The binder covered a mixed surface on its target: an acidic loop, a helix bearing a glutamate and exposed tyrosines, and a short strand with its adjoining loop. The target was a Tat pathway signal sequence domain protein from Sphingopyxis, and the binder was an 82-residue minibinder. All structures and binding changes described here were predicted by computation, not observed in experiments.

Target sequence: MFLATLLLAANPVAKVPPPVTTAPRPITCSDDCISPVEAVTYASYLAPKAGIAGTFRMEVKAVGEQKGIYYLNSETDYRDRNCLTIAIPAAVMAELAEGEGLAAAEKRFKGRTIMVRGVAQRVKIAFFDDSGKPTDKYYYQVQIRIGQAAQIGPRVRQRGGFTYDGPASAQP

Starting binder sequence: MVIKKISLSGKGELTEENKRKLKDAIQEANPDLRIITIQLIARLDDGDPVYLVRFRPIDSDDDDDKIISKLYYVKGNTLYQL

Predicted starting complex, target first:
């Protein structure tokens, strides 16, 4: 009978995911780091069809919190059209920062350069009225939503022996 | 939009063969630049790959901090610049 070569039907490959489900390793990049301006520009251009996958490098200029999600912003005003925002659930922030709440998150991140492995996607942000209901007015934001602490570097050493990543200038 | 013929294997994964084909086509279209990196950053609805390509001016040295970025995608046997 035929020695059949591989004739499997190839499934379309989904958007290139960040390697968020693999074993932890240092987040690093060099010539392949994506800047906030690039992330905003390209994610906006490809929206809504696709986001931008890769490793992003940004200075955290502002930190915010709303309803258990922490936001690291590349601009002091999160509504700045050049702002890239990293959205971090409280459970993930608890693995990253020493302590709880916005003050701990600010101590960990504000003023620091970070690298983030993920997907930058443009999202609509609704304006809310005085009663807290969403209106039909909105603006766009480009966000990277992370689900694991391993997606952010450099990591700060925690009690219990976790390894520090070096400063952003320390390369592997 | 720049149109060039290209025949990538598979779905445009960045194997050494596909990188070489992309480098050749993109370098030919950009004679005043030199390619630094090619990254597969997205796929469109049909699975068509989108590449972010970074360049420096052809005459710059490696520690020049002026980086030029362009997007490309491949559909069928054709390379397009976005």
């Amino acid at each position: 009978m035929f020695l059949a070569t591989l004739l499997l039907a190839a499934n379309p490959v989904a958007k290139v995911p960040p390697p968020v489900t693999t074993a932890p390793r240092p987040i690093t990049c060099s010539d392949d780091c994506i800047s906030p301006v690039e992330a905003v520009t390209y994610a906006s251009y490809l929206a809504p069809k696709a986001g931008i996958a890769g490793t992003f490098r940004m200075e955290v200029k502002a930190v915010g919190e709303q309803k258990g999600i922490y936001y690291l912003n590349s601009e002091t005003d999160y509504r700045d059209r050049n702002c890239l925002t990293i959205a971090i659930p409280a459970a993930v922030m608890a693995e990253l920062a020493e302590g709880e709440g916005l003050a701990a998150a600010e101590k960990r991140f504000k003023g620091r350069t970070i690298m983030v492995r993920g997907v930058a996607q443009r999202v609509k942000i609704a304006f809310f009225d005085d009663s807290g209901k969403p209106t039909d007015k909105y603006y766009y934001q480009v966000q990277i939503r992370i689900g694991q602490a391993a997606q952010i570097g450099p990591r700060v050493r925690q009690r219990g022996g976790f390894t520090y990543d070096g400063p952003a200038s320390a390369q592997p | 939009m720049v149109i060039k013929k290209i025949s990538l294997s598979g779905k445009g994964e960045l194997t050494e063969e596909n990188k070489r084909k992309l480098k050749d086509a993109i370098q030919e279209a950009n004679p005043d630049l030199r390619i630094i990196t090619i990254q597969l950053i997205a796929r469109l609805d049909d699975g068509d790959p989108v590449y972010l390509v970074r360049f420096r001016p052809i005459d710059s040295d490696d520690d020049d901090d002026k980086i030029i970025s362009k997007l490309y995608y491949v559909k069928g046997n054709t390379l397009y610049q976005l």

Each round applied its mutations to the running best, initially the starting design. Round 1 made L82F at the binder's C-terminus, where the leucine rested against Tyr45 of the target helix. Predicted binding was weaker, and leucine stayed. The phenylalanine lay against target Leu46 instead, while the backbone of binder Ser69 gained a hydrogen bond to target Tyr42. The larger ring probably fitted poorly beside Tyr45.

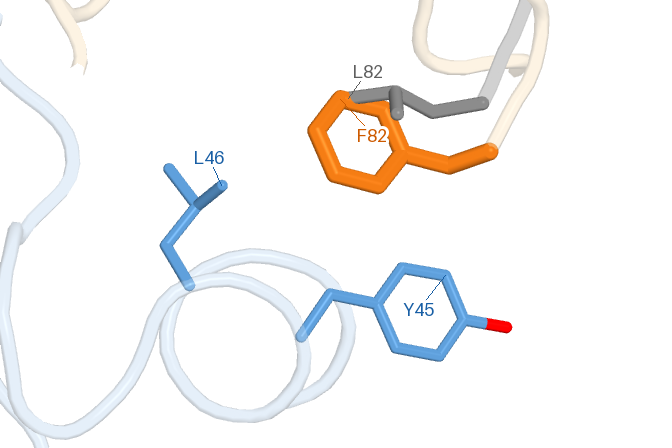
L82F is shown with the old side chain in gray, the new one in orange, and target Tyr45 and Leu46 in blue. The close-ups each come from a single predicted structure, whose polar contacts are dashed; the text follows the consensus of the predictions, so the two can differ.

Round 2 tried S69N in the binder's fourth strand, where serine hydrogen-bonded to target Glu38. Computed binding went up, and this design became the running best. Asparagine kept the bond to Glu38 and also reached target Tyr42. Its longer side chain, with an amide that can both donate and accept hydrogen bonds, seemed suited to bridging these neighbors on the helix.

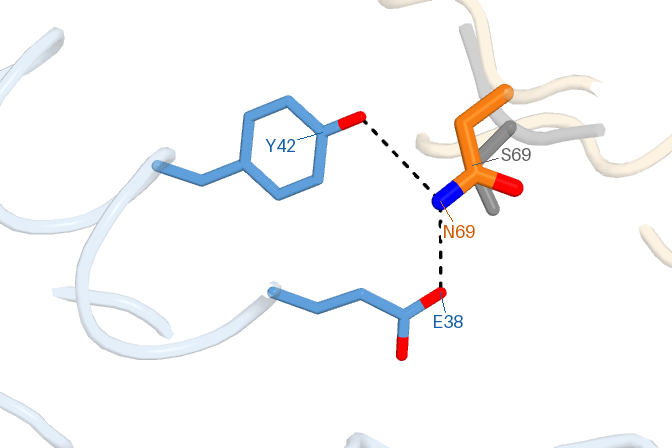
S69N is shown beside target Glu38 and Tyr42.

In round 3, N69V replaced that asparagine, the partner of target Glu38 and Tyr42. The mutation was computed to be highly unfavorable and was dropped. Valine leaned on Tyr42, but its side chain could not form hydrogen bonds. Binder Ile36 and Arg54 also lost their contacts with target Asp31, suggesting that the disturbance spread to the acidic loop.

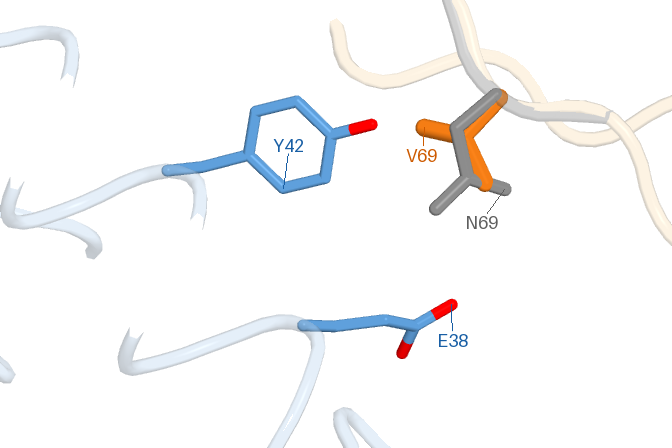
N69V is shown with target Glu38 and Tyr42, the earlier binder overlaid on the new pose.

Round 4 combined K5E+L44V+I67K, in the binder's first strand, second strand and a loop, respectively. None of the original residues had a lasting contact with the target. Predicted binding was stronger, and all three mutations joined S69N in the running best. Binder Glu5 still had no stable partner, Val44 grazed target Ala50, and Lys67 just reached target Asp31. A positive charge near the acidic loop may have helped, but these faint contacts explained little, and no single mutation could be credited.

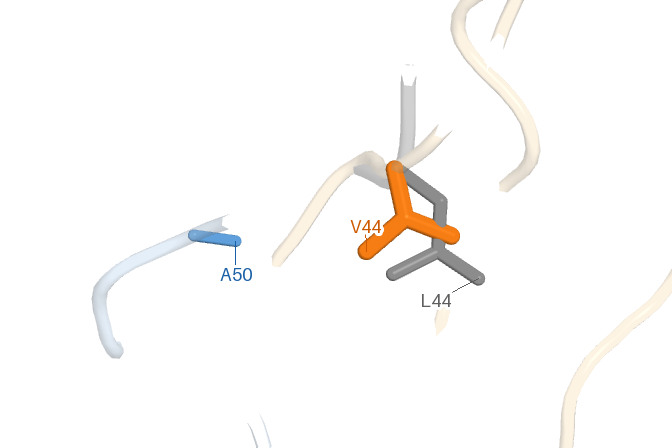
L44V is shown next to target Ala50.

Round 5 made Q39A in the binder's second strand, where glutamine lay against target Asp32 and hydrogen-bonded to its backbone. By the model, the variant was less likely to bind, so it was set aside. Alanine made no persistent contact, presumably because a methyl group offered neither the reach nor the polar end of glutamine.

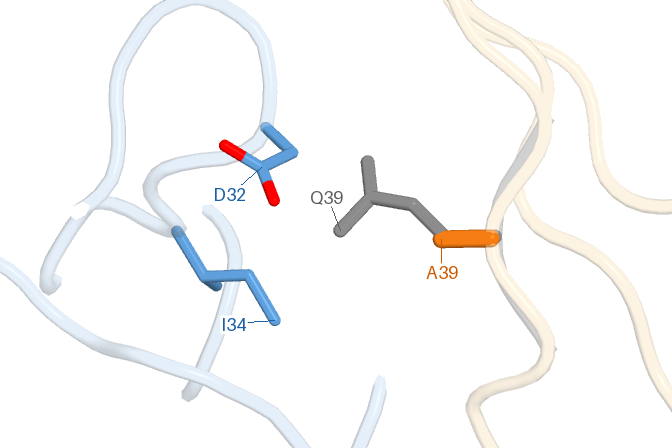
Q39A is shown with target Asp32 and Ile34.

Round 6 exchanged the same glutamine, with its hold on target Asp32, through Q39N. Computed binding went down, and glutamine was retained. Asparagine only brushed Asp32 and made no bond to its backbone. Together with the alanine result, this suggested that the position needed a hydrogen-bonding group on a sufficiently long side chain.

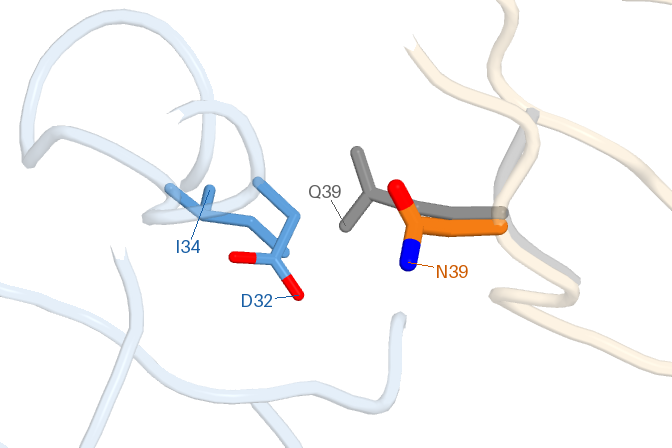
Q39N is shown with target Asp32 and Ile34.

Round 7 introduced R43A+N69D+L71V. Binder Arg43, in the second strand, skimmed target Ala50; in the fourth strand, Asn69 bonded to target Glu38 and Tyr42, and Leu71 sat against that tyrosine. The combination was computed to be unfavorable and was not kept. Ala43 and Val71 preserved their predecessors' contacts. Asp69 touched and hydrogen-bonded to Tyr42, but placed a negative charge beside Glu38. Repulsion was a plausible cause, although the other mutations could have contributed.

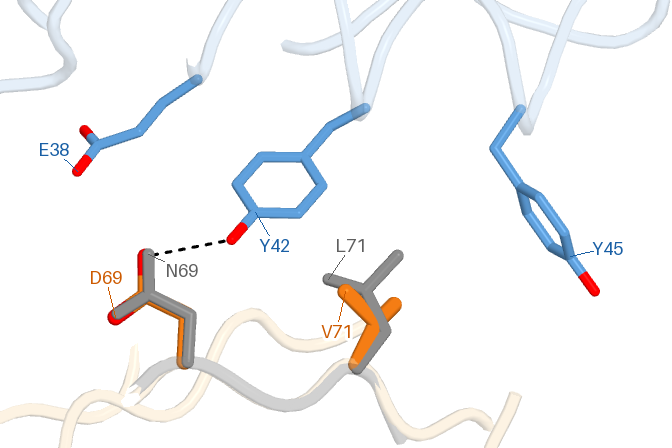
N69D and L71V are shown with target Glu38, Tyr42 and Tyr45.

Round 8 tested T37H in the binder's second strand, where threonine rested on target Asp31. Predicted binding was essentially unchanged, and the running best stood. Histidine touched both Asp31 and Asp32 of the target, while binder Asn69 lost its hydrogen bond to target Tyr42. The gain and the loss may have offset each other.

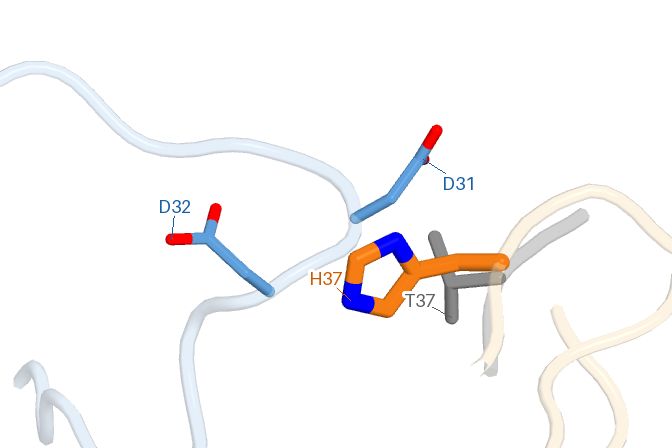
T37H is shown beside target Asp31 and Asp32.

In round 9, K67R replaced the binder's loop lysine, which lightly touched target Asp31. Computed binding held about level, so lysine remained. Arginine formed a salt bridge with Asp31. Surface charges must shed water to pair up, which may explain why the new bridge brought no clear benefit over simply having a positive charge nearby.

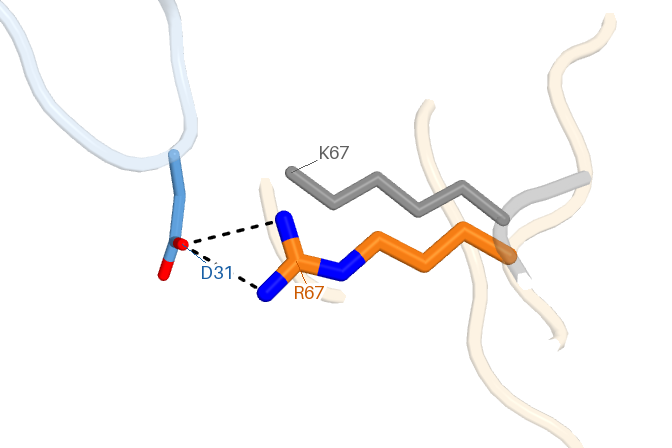
K67R is shown with target Asp31.

Round 10 made L52N in the binder's third strand, where leucine pressed against target Tyr42. Predicted binding was much weaker, and the mutation was discarded. Asparagine still touched the tyrosine and even added a hydrogen bond to it. The aromatic ring probably needed leucine's nonpolar surface here, and the new bond may not have repaid the cost of taking an amide out of water.

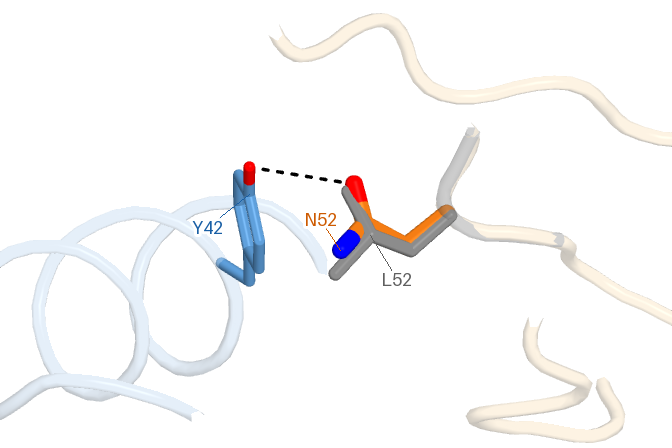
L52N is shown with target Tyr42, the earlier binder superimposed on the new pose.

Round 11 returned to binder Lys67, at the fringe of target Asp31, with K67E. Computed binding fell sharply, and lysine was kept. The glutamate sat close to target Glu38, and binder Asn69 lost its bond to target Tyr42, although binder Leu71 gained contact with target Tyr45. Since isoleucine, lysine and arginine had all been tolerated here, repulsion between like charges was the likeliest explanation.

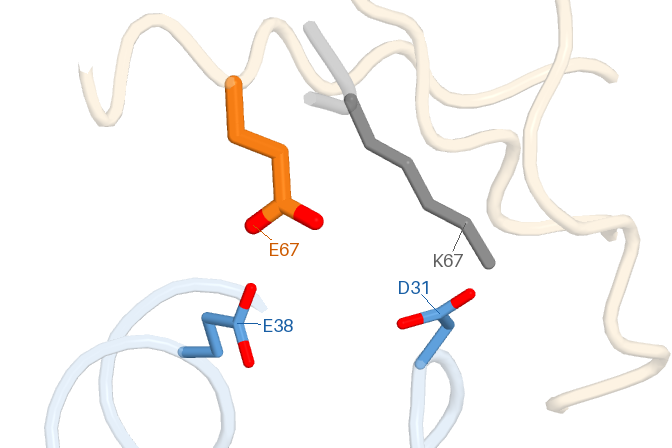
K67E is shown with target Asp31 and Glu38.

Round 12 applied L82I to the binder's terminal leucine, which lay on target Tyr45. The mutation was computed to be roughly neutral and was not carried forward. Isoleucine maintained the Tyr45 contact, and binder Arg56 gained a salt bridge with target Asp31. Unlike phenylalanine, either aliphatic side chain seemed to fit this spot.

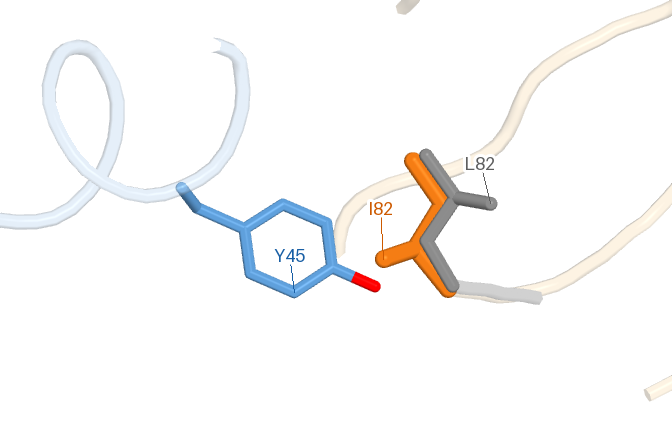
L82I is shown next to target Tyr45.

Round 13 tried N69M, replacing the binder's amide link to target Glu38 and Tyr42. The model rated this design far less likely to bind, and asparagine stayed. Methionine lay against Glu38 without hydrogen bonding. Binder Leu71 picked up target Tyr45, but binder Arg54 lost its bond to the backbone of target Asp31. As with valine, a nonpolar side chain apparently could not serve these polar partners.

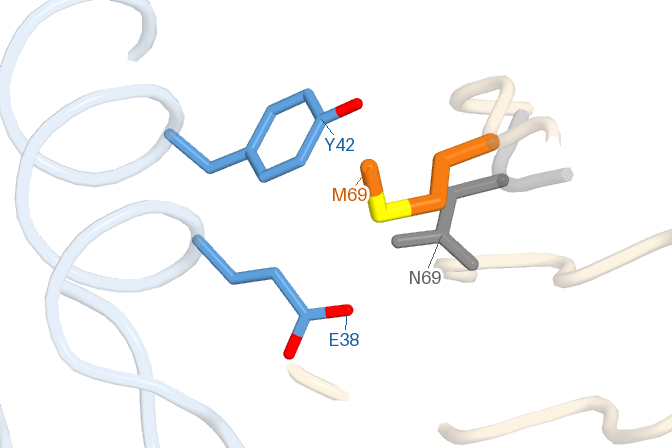
N69M is shown with target Glu38 and Tyr42.

Round 14 combined T37S+N69V+Y72F. Binder Thr37 touched target Asp31, Asn69 bonded to target Glu38 and Tyr42, and Tyr72, in the binder's fourth strand, had no stable target contact. Predicted binding was weaker, leaving the running best in place. Ser37 grazed target Asp31 and Asp32, Val69 rested on Tyr42, and Phe72 remained unengaged. The missing asparagine bonds probably contributed. The drop was smaller than with N69V alone, but the running best had also changed since then, so the difference could not be assigned.

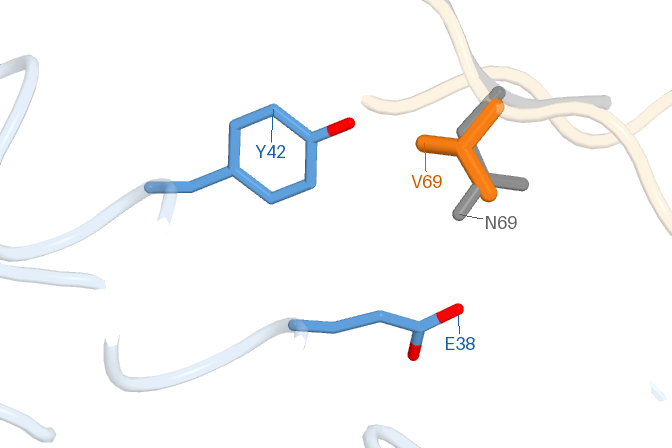
N69V is shown beside target Glu38 and Tyr42.

Round 15 made I41L in the binder's second strand, where isoleucine nestled against target Ile52 and shared a backbone hydrogen bond with target Ala53. Computed binding scarcely moved, and isoleucine was retained. Leucine preserved those interactions and also touched target Tyr42. The swap was probably tolerated because it conserved size and nonpolar character and left the backbone pairing intact.

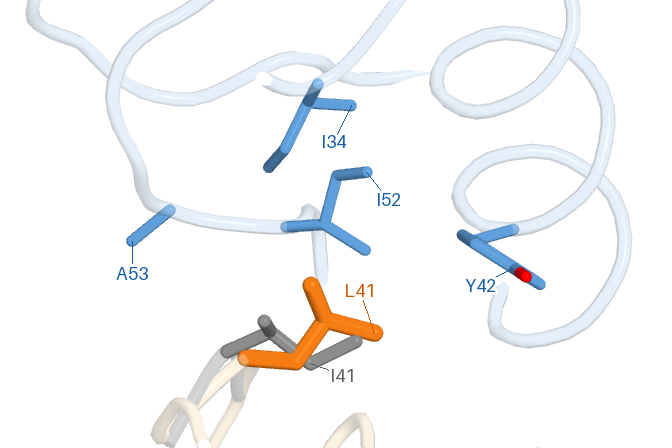
I41L is shown with target Ile34, Tyr42, Ile52 and Ala53.

The best design overall was the one from round 4, carrying K5E+L44V+I67K+S69N. Its predicted binding was much stronger than that of the starting design, and its interface was modelled with confidence.

Final binder sequence: MVIKEISLSGKGELTEENKRKLKDAIQEANPDLRIITIQLIARVDDGDPVYLVRFRPIDSDDDDDKKINKLYYVKGNTLYQL

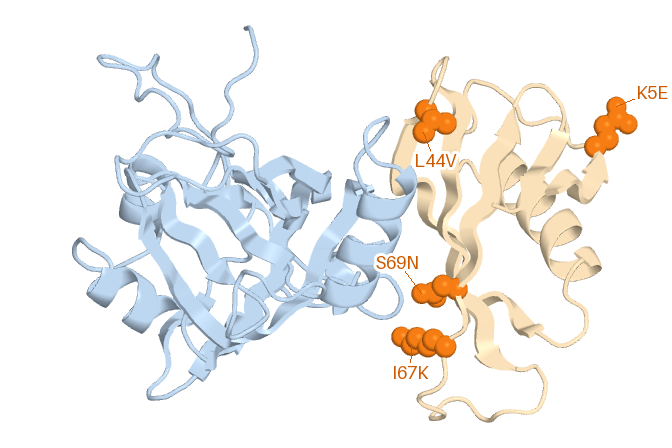
The whole final complex is shown with the target in pale blue, the binder in pale orange, and the side chains that differ from the start as orange spheres.

Along the target helix, the predictions favored nonpolar cover for the tyrosines and a neutral polar link to Glu38. Binder Leu52 and Leu71 covered target Tyr42, and leucine or isoleucine at binder position 82 suited target Tyr45. Asparagine was the best residue tried at position 69, where it joined Glu38 to Tyr42. At the target strand, binder position 41 accepted isoleucine or leucine while pairing through its backbone.

At the acidic loop, the predictions favored the long amide of binder Gln39 and accepted lysine or arginine at position 67. Binder Ile36 and Thr37 rested on target Asp31. Binder Arg54 bonded to the backbone of target Asp31 and Cys33 and formed a salt bridge with Glu38, while elsewhere binder Asp45 paired with target Lys49; neither Arg54 nor Asp45 was tested by mutation.

The model argued against negative charge at binder position 67 and probably 69, nonpolar side chains at 69, shorter ones at 39, a polar amide at 52, and phenylalanine at 82. Matching the local charge, polarity and reach appeared to matter more to predicted binding than simply adding contacts.